Our target is the ferredoxin subunit of a non-heme iron oxygenase from Betaproteobacteria.

Here is its sequence: MNTNWTDLMPLTDSFEGEVVRVELANKNLAIYQINGKVYCTDNQCTHGNALLSDGVIDGYEIECPFHQGRFDIRDGRVMCDPAEKALKSYPILIKEDRIWVDLN

Here is the starting nanobody, numbered sequentially along the chain: QVQLQESGGGLVQAGGSLRLSCAASGRIFSKMIFGWFRQAPGKEREFVAAIVWRYGSTNYADSVKGRFTISRDNAKNTVYLQMNSLKPEDTAVYYCAAGRFGTRPDAYDYWGQGTQVTVSS

Modelled complex:
């Protein structure tokens, strides 16, 4: 199986309890750190034109900044209305103090 | 503490355009939400548009979608409302507001004094 890891950012630019945006040529990603682990989802809220990196983390949930939709950060599943469609989540690898993602 | 000052209001013909500015001074934190609200005589203050300071997520009232654009310039501590295709129904006092994290309308803690927009037929 060919896995194509993409180098995203230094691990030191990700902080506990924070979410940041990483913009690639064809992807807009949200990078979260919760309890010492790093997670990645698509950054576009599936309900609207809002970015999850502008939202609020509560435990393992991310709340969309305007619509109060919530998603589980670990797998992208919908947690409450008005969200109806899950976020895509991506595997993360930490290597040489950098965050890598599998976009396939 | 944030202080907000609106400008750019005035009289404009229907179909015209106007750009409002909201100059912010004081402490602005990264996920602060800036909003535009409006109030016509005899009506309640209504939401128009909002933007999150850090990455620029936006939200619009249905009545203004496609006609109004909210934006911000982080370097100038200024939020803008570009209003195109104006209608007499857009006549109101427009207020800039700022709030803490979250998306709830009642989370706006700071308000400007308002600027009058009058759209003539």
């Amino acid at each position: 199986m060919n896995t194509n890891w993409t180098d995203l950012m230094p691990l030191t630019d990700s902080f506990e309890g924070e979410v940041v945006r990483v913009e690639l040529a064809n992807k807009n990603l949200a990078i979260y750190q919760i309890n010492g682990k790093v997670y990645c989802t698509d950054n576009q809220c599936t309900h609207g034109n809002a970015l999850l990196s502008d939202g609020v983390i509560d435990g393992y949930e991310i709340e969309c900044p305007f619509h109060q939709g919530r998603f589980d950060i670990r797998d992208g599943r919908v947690m409450c209305d008005p969200a109806e469609k899950a976020l895509k989540s991506y595997p993360i690898l930490i290597k040489e103090d950098r965050i890598w993602v599998d976009l396939n | 503490q944030v202080q907000l000052q609106e400008s750019g209001g005035g009289l404009v013909q229907a179909g015209g355009s106007l750009r409002l500015s909201c100059a912010a001074s004081g402490r602005i934190f990264s996920k602060m939400i800036f909003g535009w609200f409006r109030q016509a005589p005899g009506k309640e203050r209504e939401f128009v548009a909002a933007i999150v300071w850090r990455y620029g997520s936006t939200n619009y009232a249905d009545s203004v979608k496609g006609r109004f654009t909210i934006s911000r310039d982080n370097a100038k501590n200024t939020v803008y409302l570009q209003m195109n295709s104006l209608k007499p129904e857009d006549t109101a006092v427009y207020y800039c507001a700022a709030g803490r994290f979250g998306t709830r309308p009642d989370a706006y803690d700071y308000w400007g004094q308002g600027t009058q927009v009058t759209v003539s037929s």

Every structure and every effect on binding here comes from computation, not from experiment.

We begin with F101I in the binder's CDR3, where Phe101 only grazes the target's Val56. The swap is predicted to boost binding, and we keep it. Ile101 brushes the target's Asp54 and Val56, while binder Lys31 loses its hydrogen bonds to the target backbone at Ser53 and Gly55. A smaller hydrophobic side chain may fit more easily, though the contacts show no obvious gain.

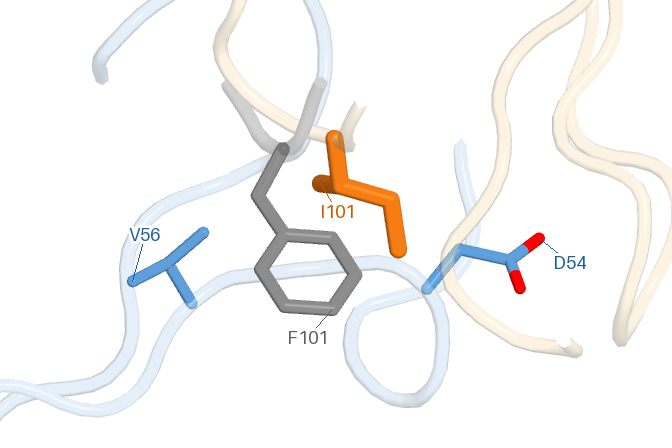
F101I, with the old side chain in gray, the new one in orange, and the target's Asp54 and Val56 in blue. In every panel, a dashed line is a polar contact in that particular model; the text goes by what most predictions agree on, which may be fewer bonds.

Step two pairs I28T in CDR1 with T103V in CDR3. In the best design so far, neither Ile28 nor Thr103 steadily touches the target. The pair is expected to hurt, so we drop it. The new residues make no lasting contact either, which leaves the loss unexplained.

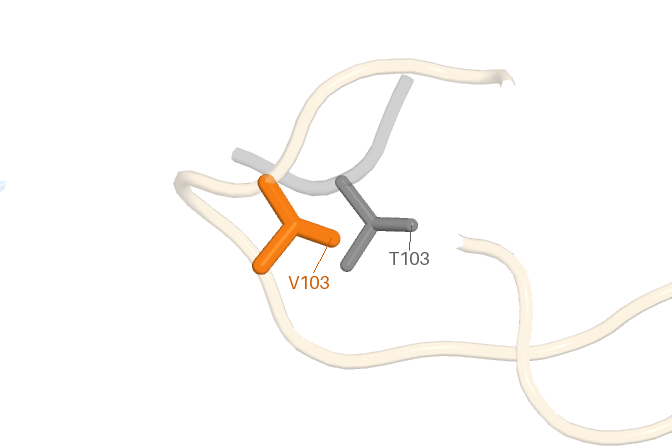
T103V, with no target residue near enough to draw.

Now take T103V alone, replacing that same disengaged threonine. This is predicted to diminish binding sharply. Val103 finds no steady partner, although binder Lys31 regains its bond to the target's Gly55 and binder Ile101 settles against the target's Pro65. Those gains do not explain the result, and Thr103 stays.

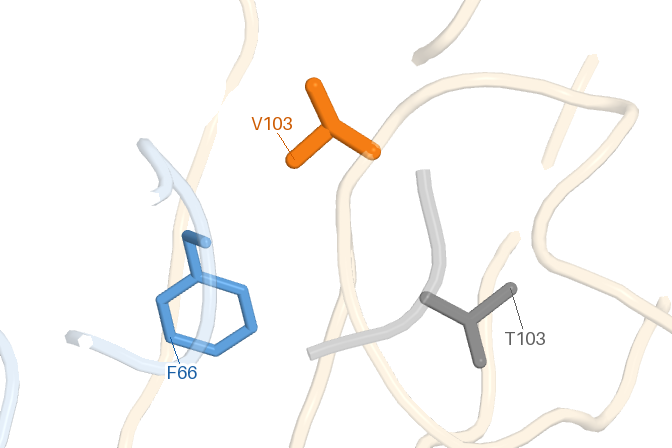
T103V near the target's Phe66, with the old binder laid onto the new pose.

Step four combines Y55N, G56K and T58R in CDR2 with I101Y. Binder Tyr55 lies against the target's Val20, Arg21, Ser53 and Asp54 and hydrogen-bonds to the Arg21 backbone. The backbones of Tyr55 and its neighbour Gly56 bond to Asp54. Binder Thr58 skims the target's Phe66, as Ile101 does Asp54 and Val56. Together the swaps are expected to hurt badly, and we discard them. The nanobody can no longer be placed reliably. Losing the tyrosine ring is a plausible cause, but this step cannot single it out.

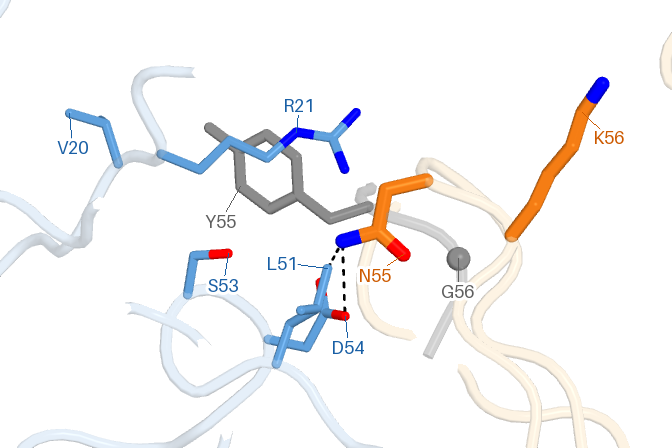
Y55N and G56K, with the target's Val20, Arg21, Leu51, Ser53 and Asp54.

Next is F29L in CDR1, where Phe29 has no stable contact with the target. The swap is predicted to diminish binding greatly and is set aside. No trustworthy pose emerges, and the contacts offer no reason why.

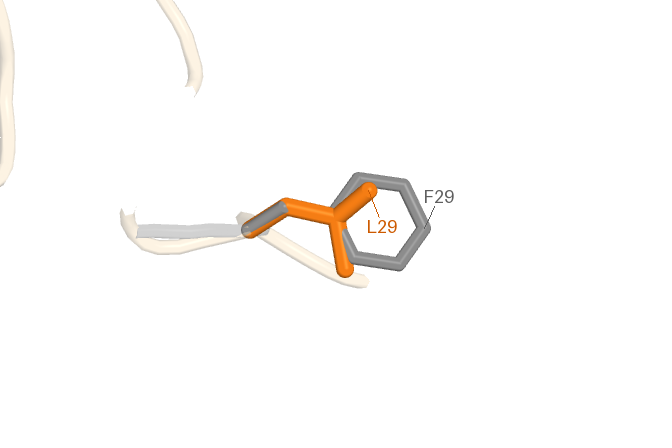
F29L laid onto the earlier design's pose, with no target residue in range.

Step six brings together F29L, V52A, T103V and D106E. Of the old residues, only Val52 in CDR2 engages the target, at Asp54 and Phe66. The combination is expected to help, and all four swaps carry forward. Ala52 keeps the contact with Asp54, and Val103 now rests on Phe66. The target's Pro65 meets binder Ile101 and forms a backbone-to-backbone hydrogen bond with binder Gly102. Leu29 and Glu106 have no steady partners. Perhaps shrinking position 52 lets CDR3 close in, though we cannot credit any one swap. Notice that F29L and T103V each fare badly alone: context matters.

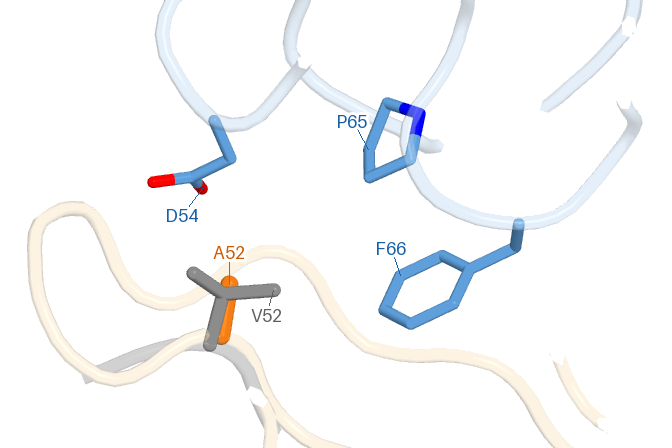
V52A beside the target's Asp54, Pro65 and Phe66.

From there we try I28T with A107D in CDR3. Neither Ile28 nor Ala107 holds a target contact. This pair is predicted to boost binding and joins the best design so far. Thr28 remains unengaged, and Asp107 just reaches the target's Gln68. A carboxylate could suit that polar amide, but so faint a contact is thin evidence.

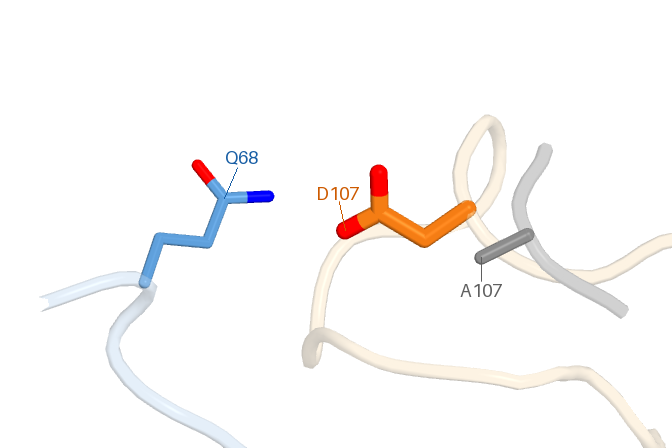
A107D beside the target's Gln68.

Step eight is A52V with S57G. Binder Ala52 touches the target's Asp54. Binder Ser57 nestles among the target's Ala50, Asp54 and Phe66, hydrogen-bonding to Asp54 and the backbone of nearby Leu51. The change is expected to hurt a great deal, and we leave it behind. There is no dependable pose to inspect. Glycine lacks serine's hydroxyl and may loosen the loop, while valine might crowd the new CDR3 contacts.

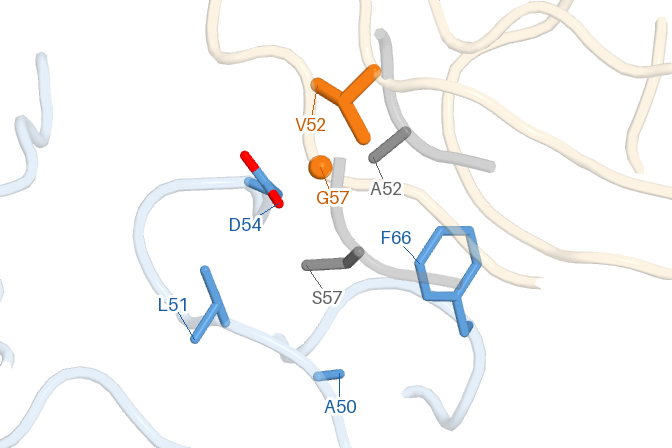
S57G and A52V, with the target's Ala50, Leu51, Asp54 and Phe66.

What about I101A? By now Ile101 lies across the target's Val56, Glu63, Cys64 and Pro65. Predicted binding is essentially unchanged, and we stay with isoleucine. Ala101 retains only the Pro65 contact, suggesting that the longer side chain's extra reach adds little.

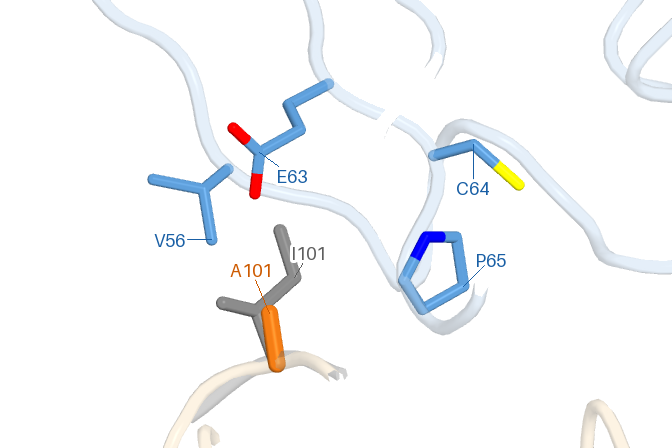
I101A, with the target's Val56, Glu63, Cys64 and Pro65.

Step ten couples I33F in CDR1 with D107T. Ile33 leans on the target's Phe66, and Asp107 grazes the target's Gln68. These swaps are predicted to diminish binding steeply, so neither stays. Phe33 reaches the target's Pro65 as well as Phe66, and Thr107 touches nothing steadily. Meanwhile binder Ile101 loses the target's Glu63 and Pro65, and binder Gly102 loses its backbone bond. The larger ring may be displacing CDR3 from Pro65.

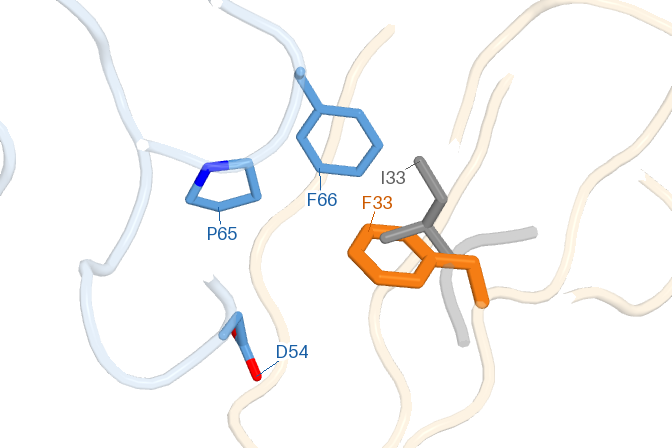
I33F, with the target's Asp54, Pro65 and Phe66.

Now consider Y55R, S57T, T58S and V103Y. Tyr55 covers the target's Arg21, Ser53 and Asp54, and Ser57 bonds to the target's Leu51 and Asp54. Val103 sits on the target's Phe66, which Thr58 brushes. The set is expected to hurt severely and is dropped. With the pose uncertain, we can only infer why: arginine may be repelled by Arg21, and added bulk at 57 or 103 may not fit.

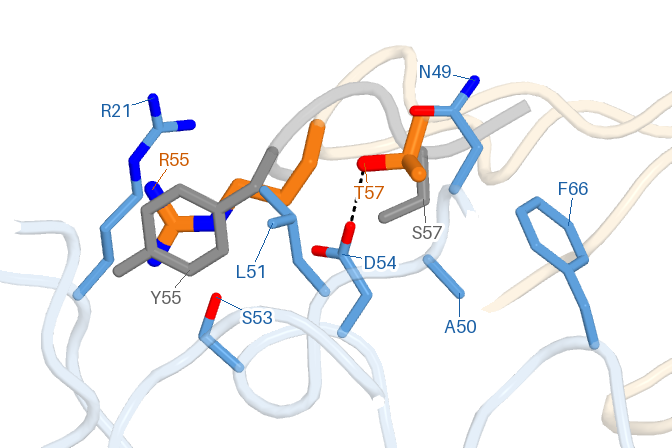
Y55R and S57T amid target residues including Arg21, Leu51, Asp54 and Phe66.

In step twelve, A52F comes with R104Y. Ala52 sits against the target's Asp54, while Arg104 in CDR3 scarcely reaches the target's Gln68. The pair is predicted to diminish binding heavily, and we keep neither. No convincing pose results, possibly because a phenyl ring overfills the space around position 52.

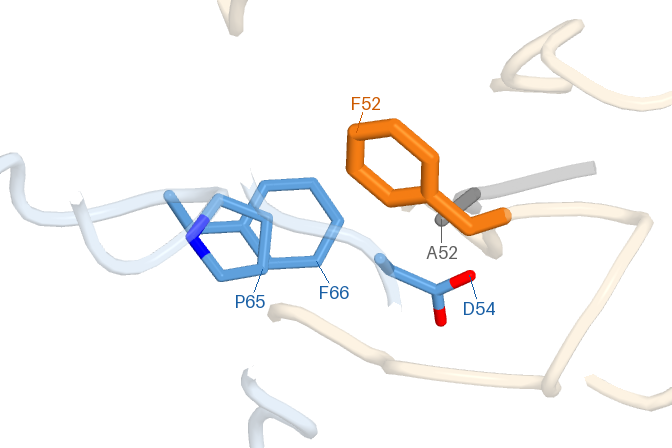
A52F, with the target's Asp54, Pro65 and Phe66.

Then come I33M and A52I, changing residues that touch the target's Phe66 and Asp54, respectively. This is expected to hurt considerably, so the best design so far stands. The binder's placement is unresolved. Crowding at 52 could be responsible, as could trading a branched side chain for flexible methionine at 33.

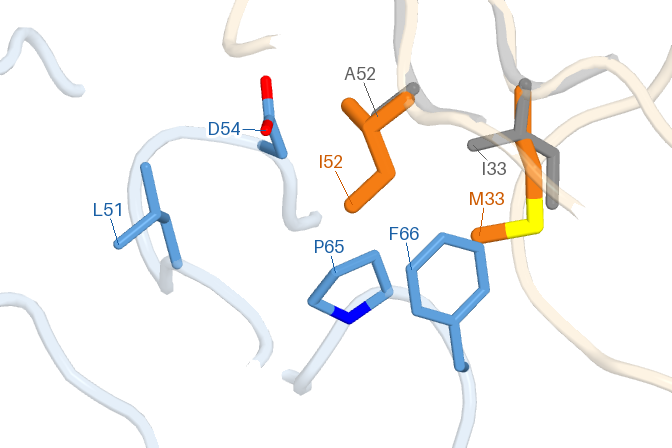
A52I and I33M laid onto the earlier design's pose, with the target's Leu51, Asp54, Pro65 and Phe66.

Step fourteen is I101G, at the isoleucine spanning the target's Val56, Glu63, Cys64 and Pro65. This swap is predicted to diminish binding and is not kept. Gly101 makes no steady contact. The hydrogen bonds from binder Asn59 to target His67 and from binder Gly102 to Pro65 disappear, and binder Val103 leaves the target's Phe66. Since alanine is tolerated, a methyl group may be enough to meet Pro65 and steady the loop.

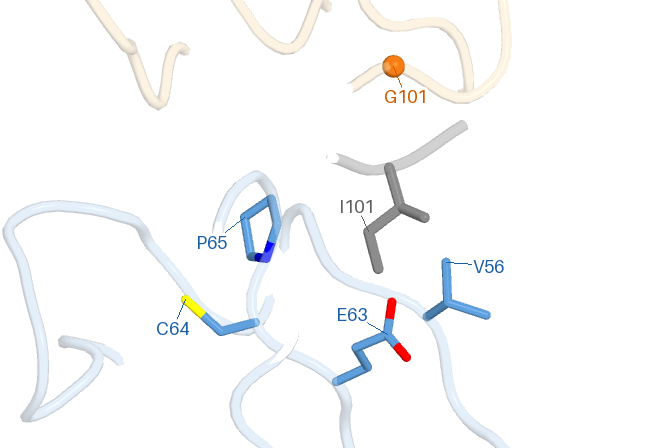
I101G, with the target's Val56, Glu63, Cys64 and Pro65.

We turn to Y55R by itself. Tyr55 rests on the target's Arg21, Ser53 and Asp54, with hydrogen bonds to Asp54 and the Arg21 backbone. The swap is expected to hurt greatly, and tyrosine stays. We get no reliable pose. Arginine probably cannot reproduce the ring's fit, and it brings positive charge toward Arg21.

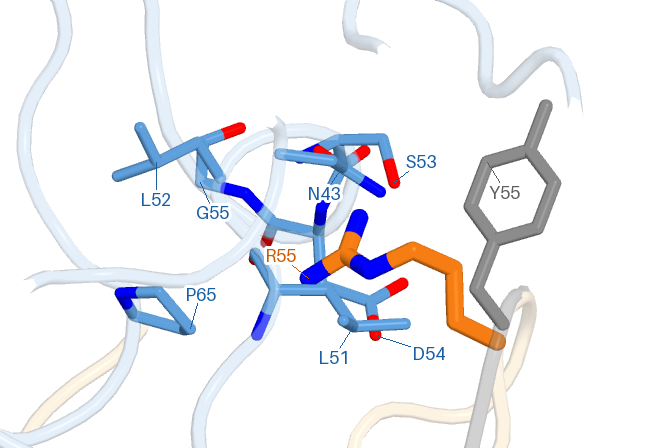
Y55R laid onto the earlier design's pose, with target residues including Leu51, Ser53 and Asp54.

Step sixteen joins A52L, T58N, R100P and D107S. Ala52 contacts the target's Asp54, while Thr58, Arg100 and Asp107 lightly touch its Phe66, Val56 and Gln68, respectively. The group is predicted to diminish binding sharply, and we reject it. Leu52 spreads over the target's Asp54, Pro65 and Phe66, and Asn58 skims the target's Asn49 and Phe66. Pro100 and Ser107 hold no contacts. Binder Asn59 loses its bond to target His67, and binder Ile101 loses target Glu63 and Pro65. Leucine may be taking room that CDR3 needs, though the new proline could also distort that loop.

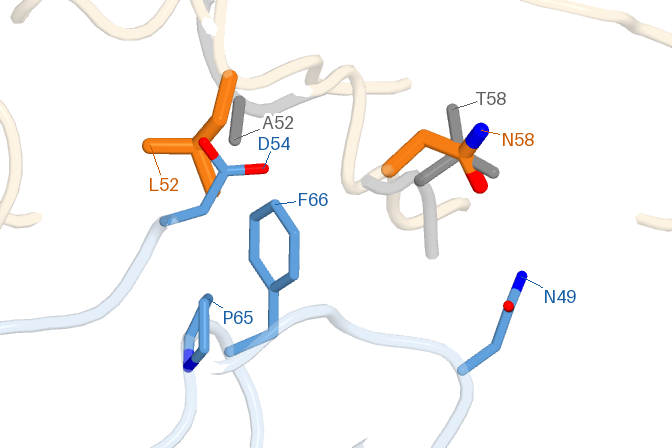
A52L and T58N, with the target's Asn49, Asp54, Pro65 and Phe66.

So the best design overall comes from step seven, carrying I28T, F29L, V52A, F101I, T103V, D106E and A107D. It is predicted to bind far better than the starting nanobody, with moderate confidence in the modelled interface.

Here is its sequence: QVQLQESGGGLVQAGGSLRLSCAASGRTLSKMIFGWFRQAPGKEREFVAAIAWRYGSTNYADSVKGRFTISRDNAKNTVYLQMNSLKPEDTAVYYCAAGRIGVRPEDYDYWGQGTQVTVSS

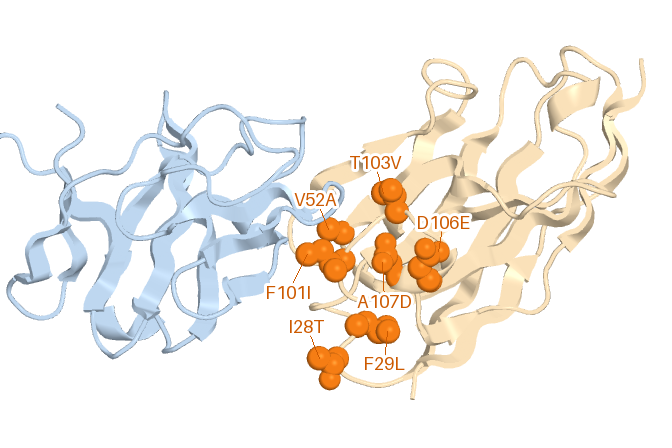
The final complex, with the target in pale blue, the binder in pale orange, and side chains that differ from the start as orange spheres.

What does this target want from a binder? Around its Asp54, the predictions favor a hydrogen-bonding CDR2: aromatic Tyr55 lying against the target's Arg21, and small, polar Ser57 bonding to the target's Asp54 and Leu51. Around its Phe66, they favor modestly sized hydrophobic side chains, the binder's Ile33, Ala50 and Val103, joined by Asn59, which also bonds to the target's His67. At its Pro65, they favor a close approach by CDR3, with a backbone bond from binder Gly102 and isoleucine or alanine at 101.

They argue against arginine at binder position 55 and glycine at 101, where phenylalanine also trails isoleucine. More tentatively, since these swaps come only in groups, they disfavor replacing Ile33 or Ser57, or growing position 52 beyond alanine. Above all, avoid assuming that more bulk is better: a larger side chain can gain contacts of its own while the design as a whole is predicted to bind less well.